# Mutating a nanobody against a DUF2200 protein

The target was a bacterial DUF2200 domain-containing protein.

Target sequence: MEKHRIYSVSVASVYPHYVAKAEKKGRTKAEVDEIICWLTGYGPQALDDQLAKNTSLENFFAQAPRMNPSRSLITGVICGVRVEEIQDTTMREIRYLDKLIDELAKGKAMDKILRK

Starting nanobody, numbered sequentially along its chain: EVQLVESGGGVVQPGGSLRLSCAASGFPFSDYDMSWVRQAPGKGPEWVSAIEEFYDITYYADSVKGRFTISRDNSKNTLYLQMNSLRPEDTALYYCAKDDFNSPYLAYDISSQGTLVTVSS

Here is the predicted structure of the unmutated complex.
Amino acid sequence: MEKHRIYSVSVASVYPHYVAKAEKKGRTKAEVDEIICWLTGYGPQALDDQLAKNTSLENFFAQAPRMNPSRSLITGVICGVRVEEIQDTTMREIRYLDKLIDELAKGKAMDKILRK
Amino acid sequence: EVQLVESGGGVVQPGGSLRLSCAASGFPFSDYDMSWVRQAPGKGPEWVSAIEEFYDITYYADSVKGRFTISRDNSKNTLYLQMNSLRPEDTALYYCAKDDFNSPYLAYDISSQGTLVTVSS
Repeated sequence: MEKHRIYSVSVASVYPHYVAKAEKKGRTKAEVDEIICWLTGYGPQALDDQLAKNTSLENFFAQAPRMNPSRSLITGVICGVRVEEIQDTTMREIRYLDKLIDELAKGKAMDKILRK
Repeated sequence: EVQLVESGGGVVQPGGSLRLSCAASGFPFSDYDMSWVRQAPGKGPEWVSAIEEFYDITYYADSVKGRFTISRDNSKNTLYLQMNSLRPEDTALYYCAKDDFNSPYLAYDISSQGTLVTVSS
């Protein structure tokens, strides 16, 4: 069986779409970056380095300095799937990020997005 | 109940074109990533193309890149595959499928009949 295509997609190829989705709704690139850094433990420069290297989504999450333990509080539907029901760790991490960016684009306050 | 109905297949000469359609019902079509998958005689399923709902990005297998174009019309709950410059190796039964993010592997719930594309002189 062939591995899901999303594993090899670079974070750099999806990142502009995250920013565009947020900016279309009056939110900012800085907020997108804050969400990514919160989720993964990358600092801003480390995030920029990963984007510049065209790191795959699989490796981006595998190399994350510290995946935020509060990410387990992220629940809800994105693209027809409940994120808390995804069993594969890598696919769940990808959809956690997608879910948080969706919340940002839908106007959720940052202190609600960044679970505690 | 989820239903996916493919149409638009047929017999065409090499270099020809076909446009496949997939009519979807029974689920909120616009919320899902969608894929085209094909199965040639005696072979297993082969992923062809995908369109991502969240990213609004299209993806293609290397074997079809530059020749095929996936698109969707959410107002009609319909997925399309425009196939140009067809080759004999494109001969297959073509299916559309919802993408499955619960599995780390390409696994498609194919319950439809598909639409047959035959490319021959």

None of these binders was made or tested; all structures and binding effects were predicted.

## 1. p.Asp31Asn, p.Phe101Gly and p.Asn102Tyr

Binder Phe101 lay against target His4, Ile6, Met91 and Arg95, while binder Asp31 and Asn102 only grazed the surface. My read on these mutations was a probable loss in predicted affinity. No reliable pose emerged, possibly because glycine left the ring's space empty, but no single mutation could be blamed.

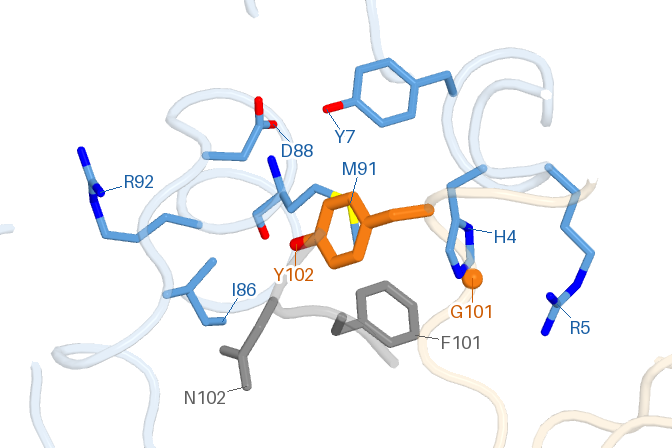
Mutations p.Phe101Gly and p.Asn102Tyr overlaid on the earlier pose near target His4 and Met91, with old side chains gray, new ones orange and target residues blue. These views use one predicted model apiece and draw its polar contacts as dashes; the discussion ignores those that don't recur across predictions.

## 2. p.Tyr105Glu

Binder Tyr105 rested on target Met1, Glu2 and Lys3. With p.Tyr105Glu present, the binder's hold was predicted to loosen greatly. The variant could not be placed confidently, perhaps because the new carboxylate repelled target Glu2.

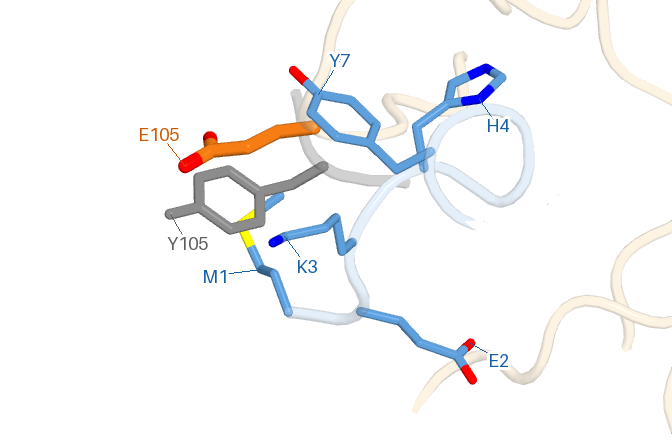
Mutation p.Tyr105Glu overlaid on the earlier pose beside target Met1, Glu2 and Lys3.

## 3. p.Asp31Asn, p.Phe54Tyr and p.Phe101Gly

Binder Phe54 nestled among target Tyr18, Lys21, Ile78, Cys79, Asp98, Ile101 and Asp102; it changed along with binder Asp31 and Phe101. Our calculations indicated that the combination disfavored complex formation. Its pose was uncertain, plausibly because two well-packed rings were altered together.

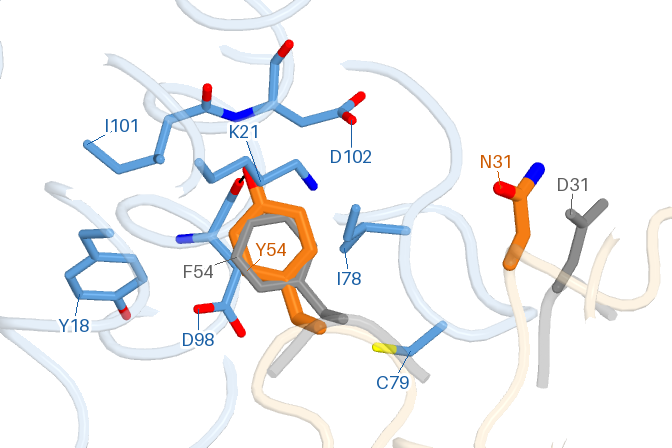
Mutations p.Phe54Tyr and p.Asp31Asn with target Tyr18, Cys79 and Ile101.

## 4. p.Asp31Tyr, p.Ser35Asp and p.Tyr105Glu

Binder Asp31 brushed target Cys79 and Gly80, Ser35 just reached target Arg5, and Tyr105 covered the target's N-terminus. I read this variant as a likely drop in computed affinity. It had no dependable pose. Glu105 may have contributed, although the penalty was milder than with that mutation alone.

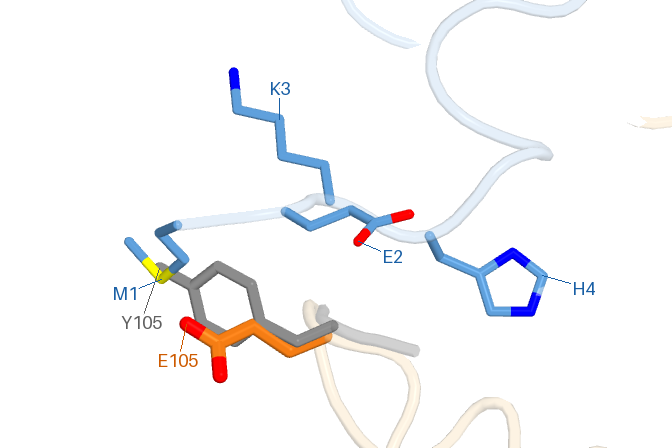
Mutation p.Tyr105Glu beside target Met1 through His4.

## 5. p.Phe101Gly

This mutation removed the binder ring lying between target His4, Ile6, Met91 and Arg95. With glycine there, the modelled grip weakened sharply, and the starting nanobody remained the best design so far. No convincing pose was found. Glycine probably sacrificed nonpolar packing and made the loop more flexible.

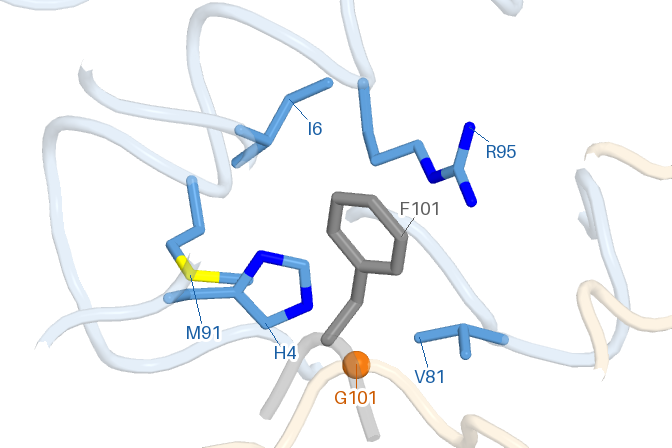
Mutation p.Phe101Gly overlaid on the earlier pose among target Ile6, Met91 and Arg95.

## 6. p.Phe101Trp

The same phenylalanine, against target Ile6 and Met91, became tryptophan. Our calculations indicated that p.Phe101Trp favored complex formation, making this the best design so far. Trp101 met target Ile6, Met91, Ile94 and Arg95, trading His4 for Ile94. Its larger ring probably filled this mostly nonpolar patch better, consistent with the loss predicted for glycine.

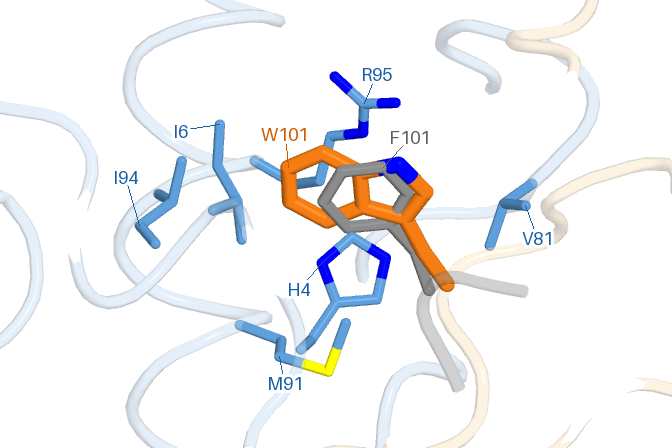
Mutation p.Phe101Trp among target Ile6, Met91, Ile94 and Arg95.

## 7. p.Asp100Val

In the Trp101 design, binder Asp100 scarcely reached target Val81. My read on p.Asp100Val was probably a large loss in predicted affinity. The variant lacked a trustworthy pose, and the faint original contact did not explain why.

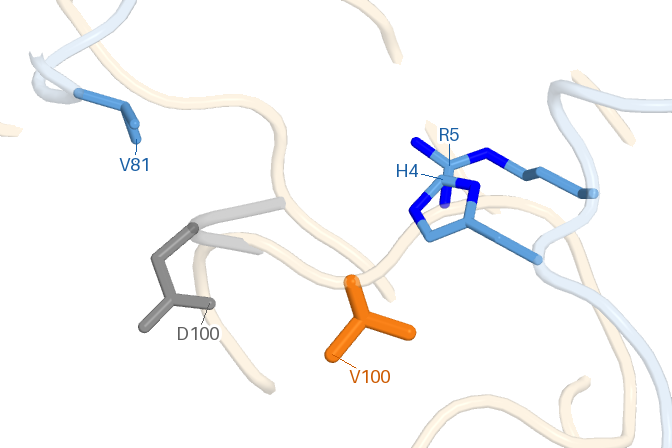
Mutation p.Asp100Val overlaid on the earlier pose near target His4, Arg5 and Val81.

## 8. p.Phe54Tyr

Binder Phe54 touched target Tyr18, Lys21, Ile78, Asp98 and Asp102, its backbone hydrogen-bonding to Lys21. Once tyrosine replaced it, the hold was expected to slacken considerably. No confident placement emerged. Tyrosine adds only a hydroxyl, so the site may have lacked room or a suitable partner for that group.

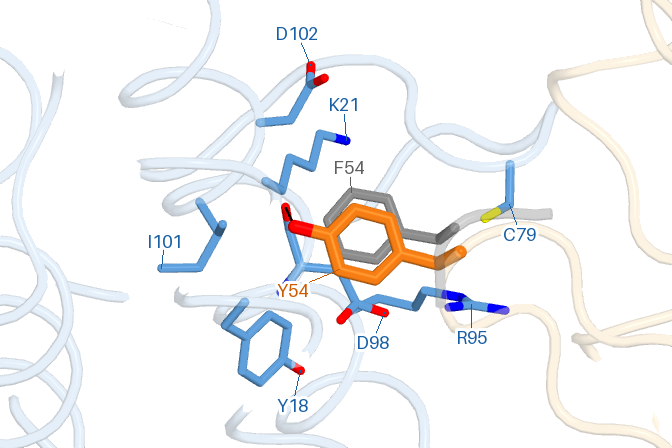
Mutation p.Phe54Tyr among target Tyr18, Lys21, Asp98 and Asp102.

## 9. p.Asp31Asn

Binder Asp31 skimmed target Cys79 and Gly80. The calculations indicated that p.Asp31Asn favored association, and it joined Trp101 in the best design so far. Asn31 made the same glancing contacts, which left the gain unexplained, though shedding a charge at the interface's edge may have helped. Its earlier appearances alongside p.Phe101Gly had not revealed this benefit.

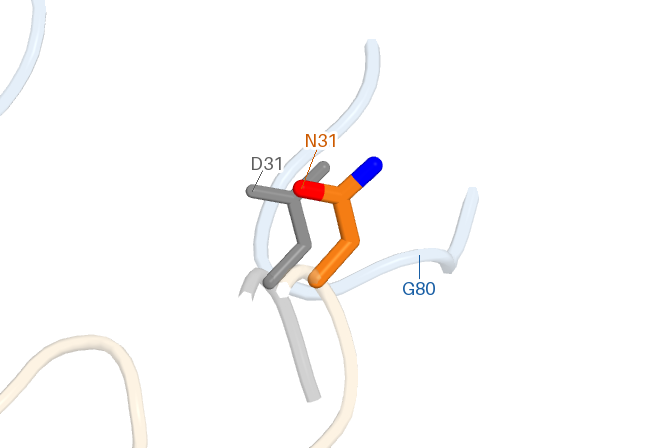
Mutation p.Asp31Asn beside target Gly80.

## 10. p.Glu52Asp, p.Phe54Tyr and p.Trp101Gly

Binder Glu52 formed a salt bridge with target Arg5, while Phe54 and Trp101 occupied the patches around target Tyr18 and Met91. I read the trio as a probable steep fall in modelled affinity. The pose was unresolved. The shorter aspartate might have strained the bridge, but the ring mutations could have sufficed.

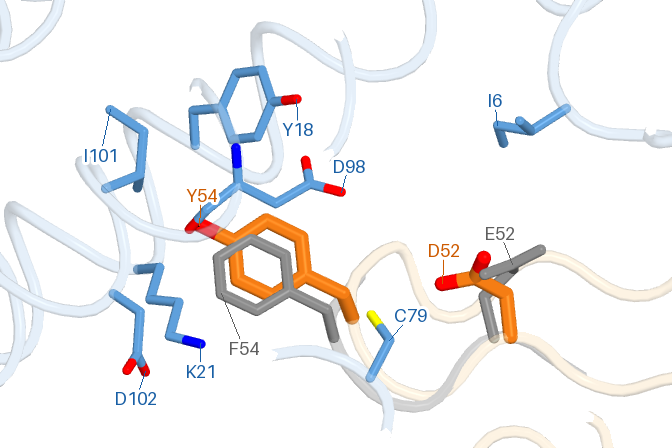
Mutations p.Phe54Tyr and p.Glu52Asp with target Ile6, Tyr18 and Asp98.

## 11. p.Phe54Tyr

In the design carrying Asn31, binder Phe54 contacted target Tyr18, Lys21, Ile78, Asp98, Ile101 and Asp102. With p.Phe54Tyr present, binding was predicted to weaken greatly. Again no reliable pose appeared, suggesting that the hydroxyl was unwelcome with either residue at binder position 31.

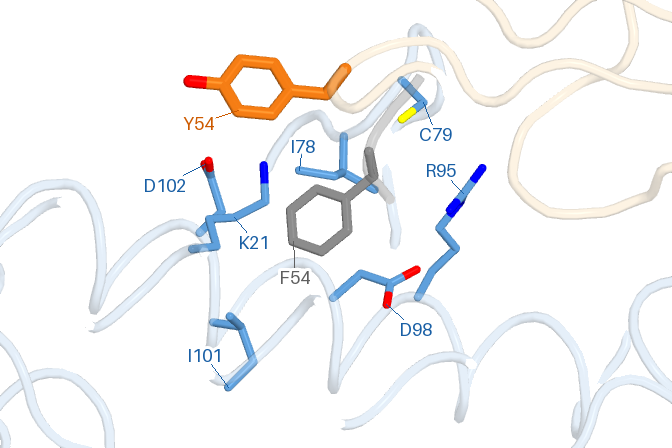
Mutation p.Phe54Tyr overlaid on the earlier pose near target Lys21, Ile78 and Ile101.

## 12. p.Tyr59Leu, p.Asn102Gln and p.Tyr105Val

Binder Tyr59 leaned on target Val9, Asn102 skirted target Glu85 through Asp88 and Met91, and Tyr105 now rested only on target Met1. Our calculations indicated that these mutations favored complex formation, and all three entered the best design so far.

Leu59 reached target Arg5 and Val9, Val105 met target Met1 and Glu2, and Gln102 stayed peripheral. Elsewhere, binder Ser35 gained a hydrogen bond to target Arg5, Trp101 added target His4 and Val81, and Pro104 lost target Tyr7. Smaller nonpolar side chains may have let the binder settle closer, but no mutation's share was isolated.

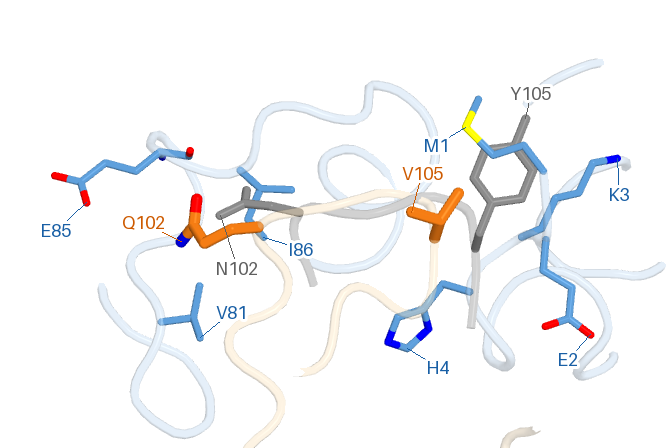
Mutations p.Tyr105Val and p.Asn102Gln with target Met1, Glu2, Glu85 and Ile86.

## 13. p.Phe54Ala, p.Trp101Ser and p.Gln102Asn

Binder Phe54 and Trp101 packed broadly around target Tyr18 and Met91 respectively, while Gln102 brushed target Val81 and Glu85 through Gln87. My read was a likely major loss in computed affinity. No credible pose remained, probably because alanine and serine could not fill the space the rings left.

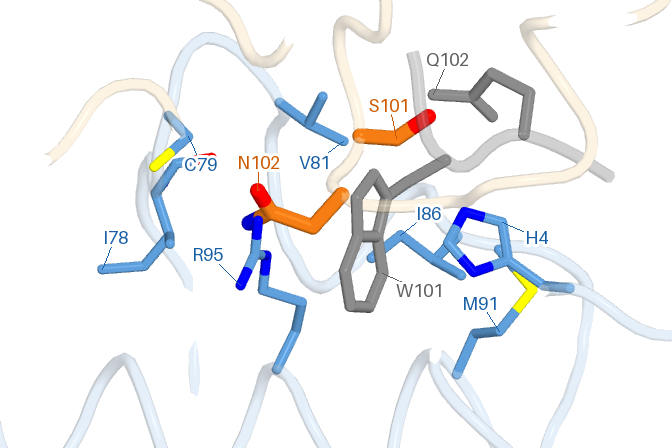
Mutations p.Trp101Ser and p.Gln102Asn overlaid on the earlier pose near target Val81, Ile86 and Met91.

## 14. p.Ser103Gly

Binder Ser103 made only slight contact with target Met91. With p.Ser103Gly in place, the predicted hold loosened drastically. Gly103 had no lasting contact, and the binder shifted, losing Tyr32's hydrogen bond to the target Gly80 backbone and the bonds from Ser35 and Glu52 to target Arg5. Serine may have maintained a loop shape that flexible glycine could not.

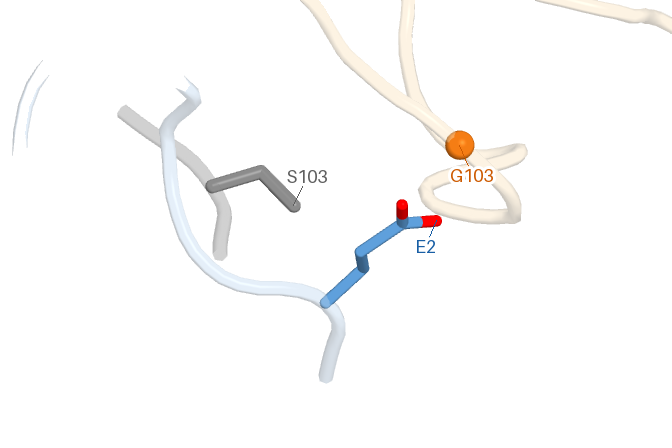
Mutation p.Ser103Gly near target Glu2, with the old binder overlaid on the new pose.

## 15. p.Asp33Tyr

Binder Asp33 formed a salt bridge with target Arg95. Our calculations indicated that p.Asp33Tyr strongly disfavored complex formation. Tyr33 lay against target His4 instead. Binder Glu52 switched from target Arg5 to Arg95, and binder Ser35 and Asp99 also lost their bonds to Arg5. New contacts from binder Asn31 and Leu106 apparently could not offset the disrupted charge network.

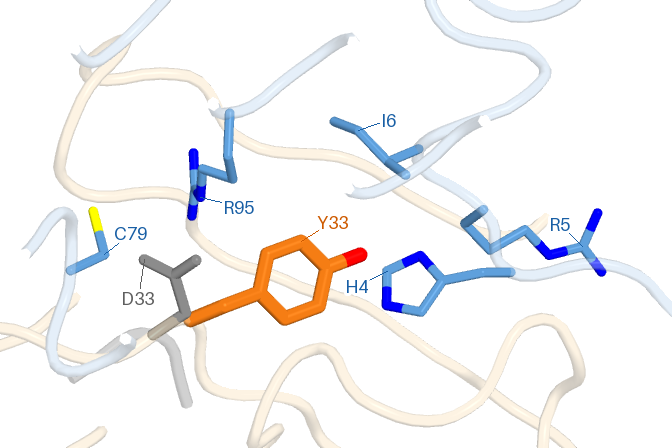
Mutation p.Asp33Tyr with target His4, Arg5 and Arg95.

## 16. p.Pro28Thr

Binder Pro28 had no persistent contact with the target. My read on p.Pro28Thr was probably no real difference in predicted affinity, and it was not kept. Thr28 likewise stayed off the interface, which may explain the tolerance, although binder Ser35 lost its hydrogen bond to target Arg5.

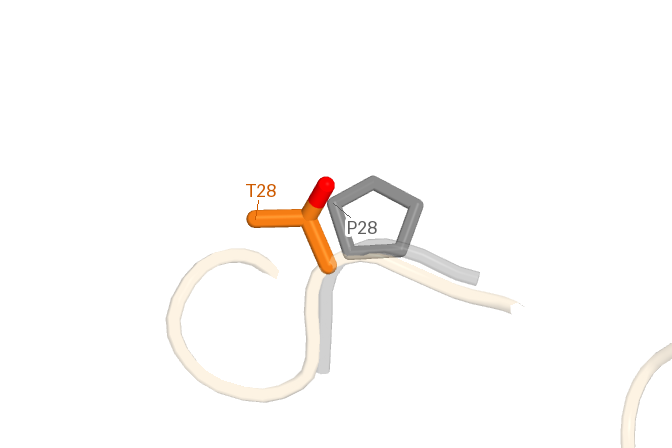
Mutation p.Pro28Thr, with no target residue near enough to draw.

## 17. p.Glu52Asp, p.Phe54Lys and p.Trp101Gly

Binder Glu52 paired with target Arg5 and touched Ile6, while Phe54 and Trp101 lay in the patches containing target Ile78 and Ile94. With these mutations present, the hold was expected to weaken severely. The pose was indeterminate. Losing both rings probably outweighed any attraction between lysine and target Asp98 or Asp102.

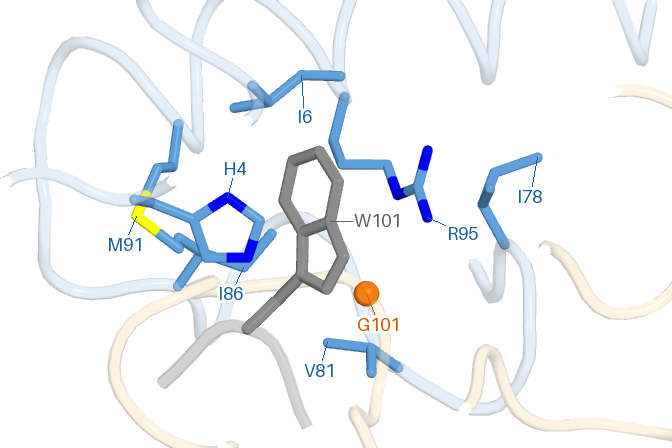
Mutation p.Trp101Gly overlaid on the earlier pose among target Ile6, Met91 and Arg95.

## What the target wanted

The best design overall was variant 12, carrying p.Asp31Asn, p.Tyr59Leu, p.Phe101Trp, p.Asn102Gln and p.Tyr105Val. It was predicted to bind far better than the start, with moderate confidence in its interface.

Final sequence: EVQLVESGGGVVQPGGSLRLSCAASGFPFSNYDMSWVRQAPGKGPEWVSAIEEFYDITLYADSVKGRFTISRDNSKNTLYLQMNSLRPEDTALYYCAKDDWQSPVLAYDISSQGTLVTVSS

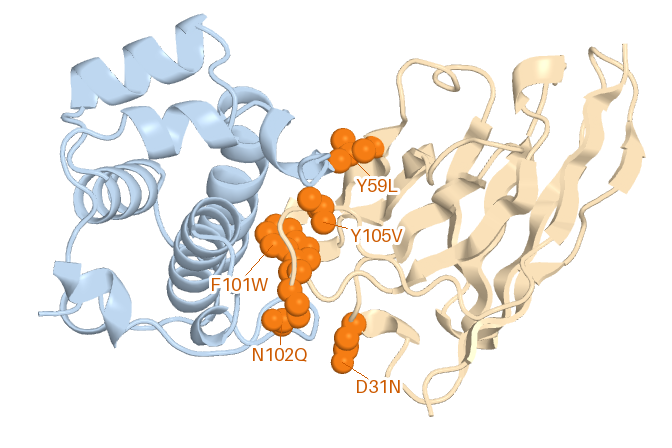
The final complex, with the target pale blue, the binder pale orange and mutated side chains as orange spheres.

The predictions favored two aromatic anchors on the binder: phenylalanine at 54, against target Tyr18 and Ile78, and tryptophan at 101, against target Ile6, Met91 and Ile94. The preferred interface also paired binder Asp33 with target Arg95, and binder Glu52 and Asp99 with target Arg5. Binder Tyr55, never mutated, added packing and hydrogen bonds around target His17 and Asp98.

Around that core, the predictions favored neutral Asn31 and, as a group, Leu59, Gln102 and Val105. They argued against tyrosine at binder position 33 or 54, glycine at 101 or 103, valine at 100 and glutamate at 105. As Asp100 and Ser103 showed, little contact with the target did not make a binder residue safe to change.